Interviewer: The target is a YmaF family protein from Orenia metallireducens: MGNYPDDGERPVRDRIYHLHRYRGTTSNEDRHDHNYEAVTGPPIYENNTHYHGYHSTTDVVERHRHSCQGRTGPAIPNLLGHTHILDGKTEFEDNHRHSYQSKTSNPIIKISNKD

The starting design is an antibody Fv, numbered sequentially along each chain: VH: DVQLQESGPSLVKPSQTLSLTCSVTGDSITDDIWSWIRKFPGNRLEYMGFVLDDDFSLYNPSLKSRISITRDTSKNQYYLDLNSVTTEDTATYYCANFFQDYWGQGTLVTVSA VL: DIVLTQSPATLSVTPGNSVSLSCRASQSVLKYLHWYQQKSHESPRLLIKYLSTLDSGIPSRFSGSGSGTDFTLSINSVETEDFGMYFCQQWRDQLHTFGGGTKLEIK

How does it sit?

Designer: All structures and binding outcomes here are computed, not measured. Heavy-chain Phe56 lies against target Arg21 and Glu37 to Val39, while heavy-chain Leu52 and Ile33 meet target Ile108 and Ile109. Light-chain Tyr32 and Trp91 rest on target Pro42, and salt bridges reach target Lys110 and Lys114.

Interviewer: Heavy-chain Asp31 grazes target Lys110, and Leu52 packs against Ile108. Could heavy-chain D31N+L52F give a tighter hold?

Designer: No, the predicted hold stays similar. The pose shifts, Asn31 grazes target Ile109, and Phe52 meets Arg21 as well as Ile108. A larger nonpolar group seems to fit, but the starting design remains the working design.

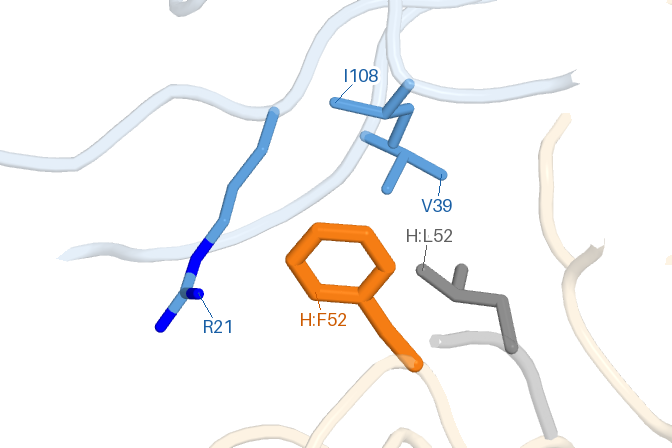
Heavy-chain L52F near target Arg21, Val39 and Ile108, with the old side chain gray, the new orange and target residues blue. Dashes in these pictures mark polar contacts in a single prediction; the description keeps to bonds found in a majority of the models.

Interviewer: What happens with heavy-chain L52E, replacing that same leucine against target Ile108?

Designer: Predicted binding deteriorates, and no reliable pose emerges. A carboxylate is probably costly to bury beside isoleucine, where leucine and phenylalanine both fit.

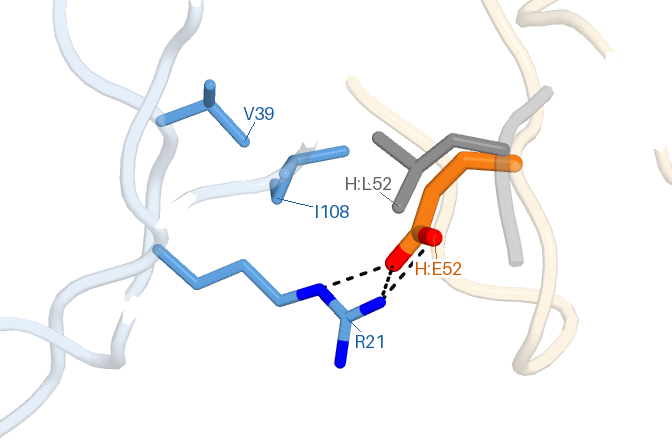
Heavy-chain L52E near target Arg21, Val39 and Ile108.

Interviewer: Heavy-chain Asp27 pairs with target Lys110, Phe56 covers Arg21 and Glu37 to Val39, and Tyr102 brushes Lys114. Does heavy-chain D27A+F56Y+Y102G leave the target bound more firmly?

Designer: No, less firmly in the prediction, with no dependable pose. Losing a salt bridge or introducing a flexible glycine could matter, but these substitutions cannot be separated.

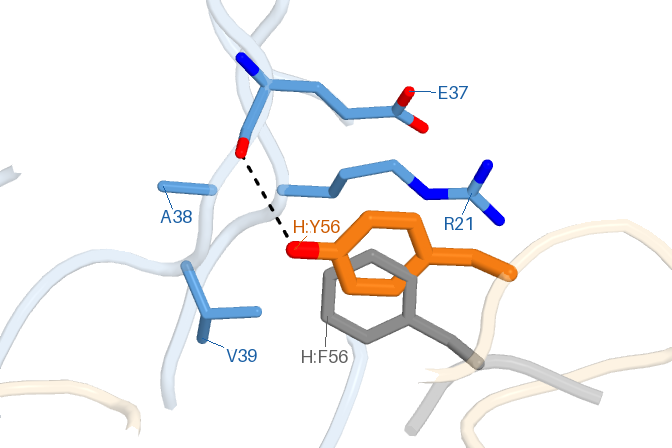
Heavy-chain F56Y near target Arg21, Glu37, Ala38 and Val39.

Interviewer: Heavy-chain Asp32 only skims target Ile109 and Lys110. Could D32M tighten the hold?

Designer: No, the modelled hold is similar. Methionine reaches target Ile111, but the pose shifts and light-chain Leu30 leaves Ile44, so gains and losses may cancel.

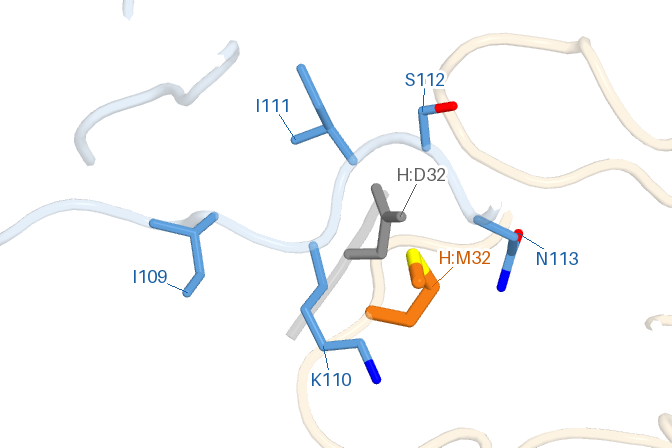
Heavy-chain D32M near target Ile109, Lys110 and Ile111.

Interviewer: Heavy-chain Tyr102 brushes target Lys114, and light-chain Val29 has no stable contact. What happens with heavy-chain Y102F plus light-chain V29S?

Designer: Predicted binding improves, and this mutant becomes the working design. Neither new residue touches the target consistently, but the pose shifts: heavy-chain Asp32 hydrogen-bonds to target Tyr17, heavy-chain Ile33 moves from Ile109 to Leu19, and light-chain Leu30 leaves Ile44. The benefit looks indirect, and neither substitution can claim it alone.

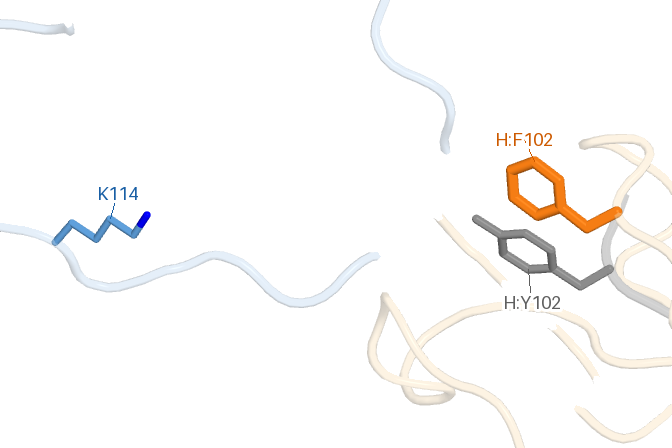
Heavy-chain Y102F near target Lys114.

Interviewer: Heavy-chain Phe99 sits against target Tyr17, Leu19 and Pro42, and light-chain Asp93 hydrogen-bonds to His55. I'm curious whether heavy-chain F99M plus light-chain D93R binds more firmly.

Designer: No, far less firmly by prediction, without a credible pose. Methionine lacks a flat ring for that hydrophobic patch, and arginine adds bulk and reverses a charge. Either or both could be responsible.

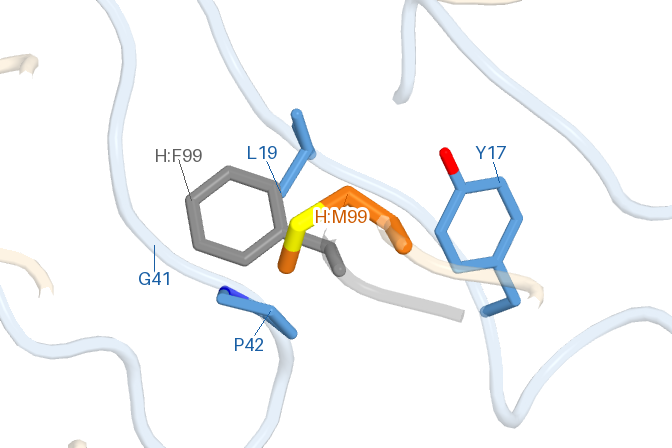
Heavy-chain F99M near target Tyr17, Leu19, Gly41 and Pro42.

Interviewer: Heavy-chain Asp32 bonds to target Tyr17, heavy-chain Phe56 now rests on Val39, and light-chain Arg92 bonds to His55. Could heavy-chain D32S+F56Y plus light-chain R92Y hold tighter?

Designer: No, the computed hold stays similar. Ser32 merely brushes target Ile108 and Ile109, Tyr56 meets Ala38, and Tyr92 lies against His55 while hydrogen-bonding to Gln69. New contacts may offset lost ones, and the working design stays.

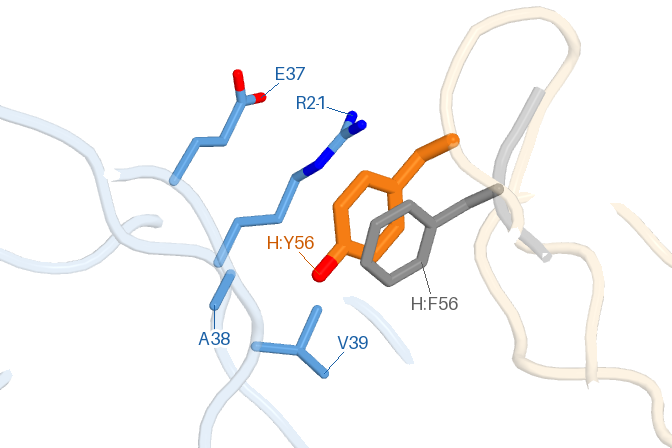
Heavy-chain F56Y near target Arg21, Glu37, Ala38 and Val39.

Interviewer: Heavy-chain Asp32 and Gln100 both contact target Tyr17, with Phe56 on Val39. What happens with heavy-chain D32I+F56Y+Q100Y?

Designer: Predicted binding deteriorates sharply, leaving no trustworthy pose. Tyr56 was tolerated in the previous mutant, so I suspect the other substitutions, which may crowd target Tyr17.

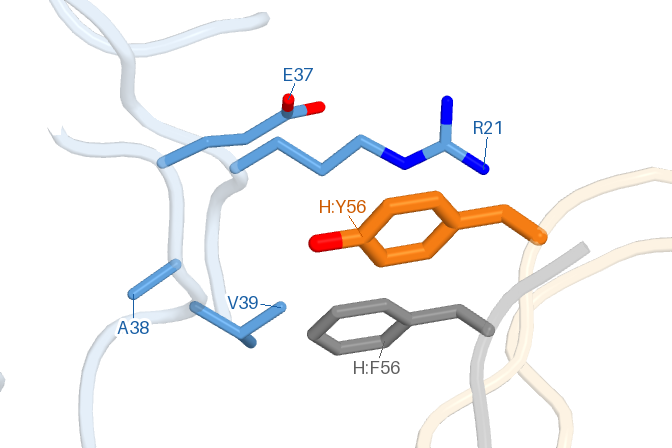
Heavy-chain F56Y beside target Arg21 and Glu37 to Val39.

Interviewer: Light-chain Leu30 now lacks a lasting contact. Does L30F leave the target bound more firmly?

Designer: Yes, more firmly in the model, making it the working design. Phe30 packs against target Ile44, Gly53 and Arg71, and light-chain Tyr50 also meets Ile44, although light-chain Trp91 loses Tyr54. Leucine may suit this spot poorly, whereas the ring can reach the surrounding surface.

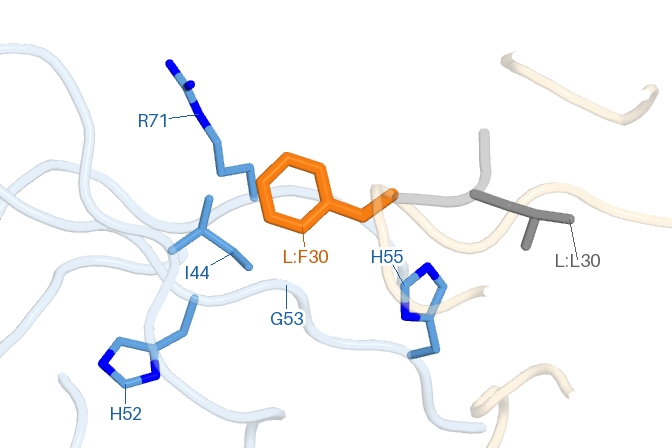
Light-chain L30F near target Ile44, Gly53 and Arg71, with the old binder laid onto the new pose.

Interviewer: Heavy-chain Leu58 has no regular contact, light-chain Ser28 skims target His55 and Gln69, and light-chain Tyr50 leans on Ile44. Could heavy-chain L58K plus light-chain S28L+Y50Q tighten the hold?

Designer: Yes, a tighter hold is predicted, and this becomes the working design. Lys58 grazes target Glu37, Leu28 makes no stable contact, and Gln50 hydrogen-bonds to the Pro43 backbone. Light-chain Trp91 regains Tyr54, while heavy-chain Asp32 moves from Tyr17 to Ile109. The glutamine's bond is a plausible contributor, but this mutant does not isolate it.

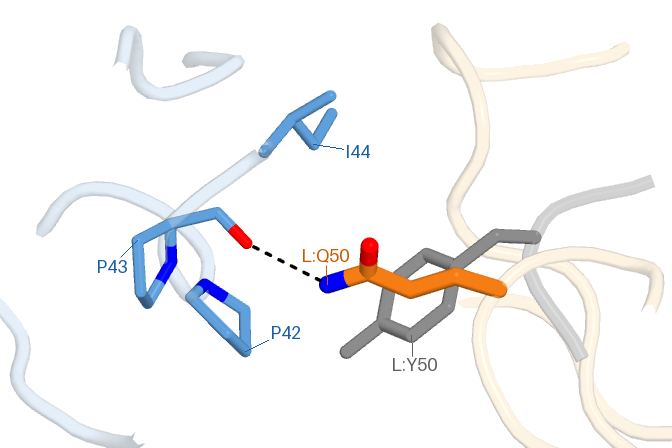
Light-chain Y50Q near target Pro42, Pro43 and Ile44.

Interviewer: With heavy-chain Asp32 on target Ile109 and light-chain Gln50 bonded to Pro43, what happens with heavy-chain D32N plus light-chain Q50Y?

Designer: Predicted binding deteriorates. Asn32 only brushes target Ile108, Ile109 and Ile111, and Tyr50 trades the backbone bond for packing against Pro42 and Ile44. Heavy-chain Ile33 and Gln100 lose Val39 and Tyr17 respectively. That trade may be unfavorable, though either substitution could be the cause.

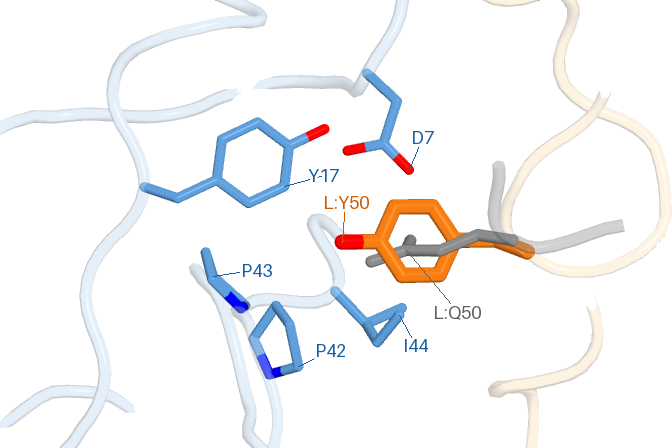
Light-chain Q50Y near target Pro42, Pro43 and Ile44.

Interviewer: Does heavy-chain D32N alone, replacing the aspartate against target Ile109, bind more firmly?

Designer: No, just as firmly by prediction, so the working design stays. Asn32 keeps that packing, although light-chain Lys31 loses its salt bridge to target Glu46. This points to Q50Y for the previous loss, and suggests that the amide's backbone bond serves better than a ring.

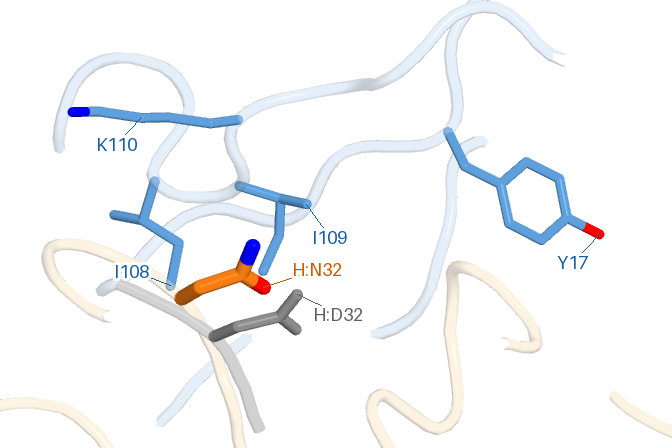
Heavy-chain D32N near target Tyr17, Ile108, Ile109 and Lys110.

Interviewer: Light-chain Phe30 covers target Ile44, Gly53 and Arg71. Could F30N give a tighter hold?

Designer: No, the expected hold stays similar, and Phe30 is kept. Asn30 just brushes target His55, while light-chain Gln94 gains a backbone-to-backbone bond with His55. That may compensate, but the ring is evidently dispensable here, so packing alone may not explain its earlier gain.

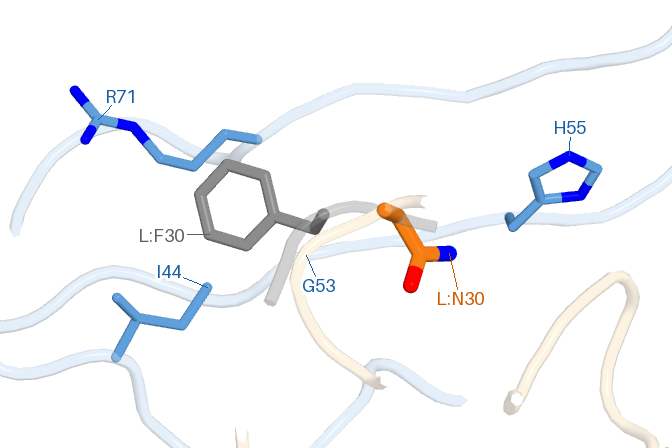
Light-chain F30N near target Ile44, Gly53, His55 and Arg71.

Interviewer: Light-chain Asp93 packs against target His55, makes a backbone hydrogen bond to it, and bonds to the Thr57 backbone. What happens with D93G?

Designer: Predicted binding stays level, and Asp93 remains. Glycine retains the backbone bond to target His55, which may matter more than the side chain. Heavy-chain Lys58 also gains a bond to the target's Glu37 backbone.

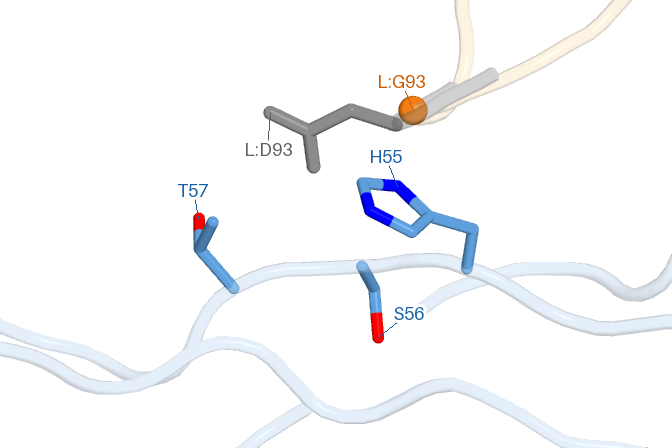
Light-chain D93G near target His55, Ser56 and Thr57.

Interviewer: The same aspartates meet target Ile109, His55 and Thr57. I'm curious whether heavy-chain D32N plus light-chain D93N binds more firmly.

Designer: No, just as firmly in the model. Both asparagines preserve the aspartates' contacts, so neither negative charge seems necessary. The working design is unchanged.

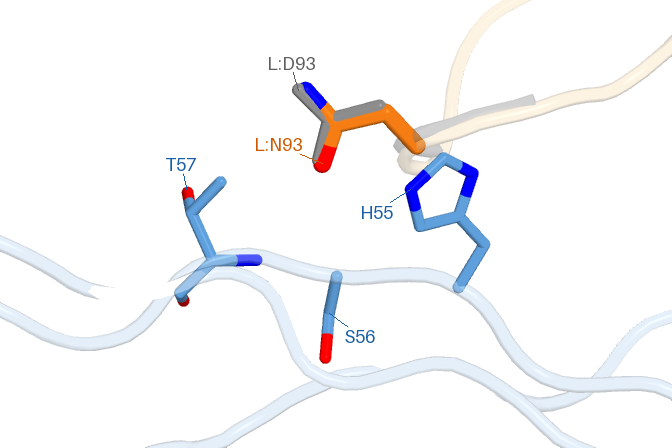
Light-chain D93N near target His55, Ser56 and Thr57.

Interviewer: Which design comes out best?

Designer: The one carrying heavy-chain L58K+Y102F and light-chain S28L+V29S+L30F+Y50Q. It is predicted to bind far better than the start, with moderate confidence in the interface. Its sequence is: VH: DVQLQESGPSLVKPSQTLSLTCSVTGDSITDDIWSWIRKFPGNRLEYMGFVLDDDFSKYNPSLKSRISITRDTSKNQYYLDLNSVTTEDTATYYCANFFQDFWGQGTLVTVSA VL: DIVLTQSPATLSVTPGNSVSLSCRASQLSFKYLHWYQQKSHESPRLLIKQLSTLDSGIPSRFSGSGSGTDFTLSINSVETEDFGMYFCQQWRDQLHTFGGGTKLEIK

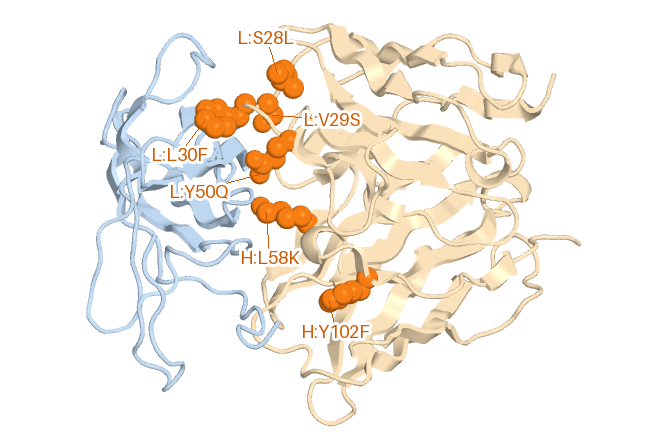
The final complex, with the target pale blue, the binder pale orange and side chains that differ from the start as orange spheres.

Interviewer: What does this target want from a binder?

Designer: The predictions favor nonpolar packing bordered by backbone hydrogen bonds. Heavy-chain position 52 suits leucine or phenylalanine against target Ile108, and position 56 carries a ring beside Arg21, Glu37 and Ala38. Heavy-chain Phe99 and Gln100 meet target Tyr17 and look worth keeping, though neither was changed alone.

Light-chain Tyr32 and Trp91 cover the target's Thr40 to Pro42 stretch. Light-chain position 50 favors glutamine reaching the Pro43 backbone, and positions 92 to 94 bond along the strand around His55. Light-chain position 30 favors phenylalanine over leucine, yet accepts asparagine. Light-chain 93 tolerates glycine or asparagine, and heavy-chain 32 accepts several side chains.

The predictions argue against glutamate at heavy-chain 52, a return to tyrosine at light-chain 50, and the combinations that replace heavy-chain Asp27, Phe99 or Gln100.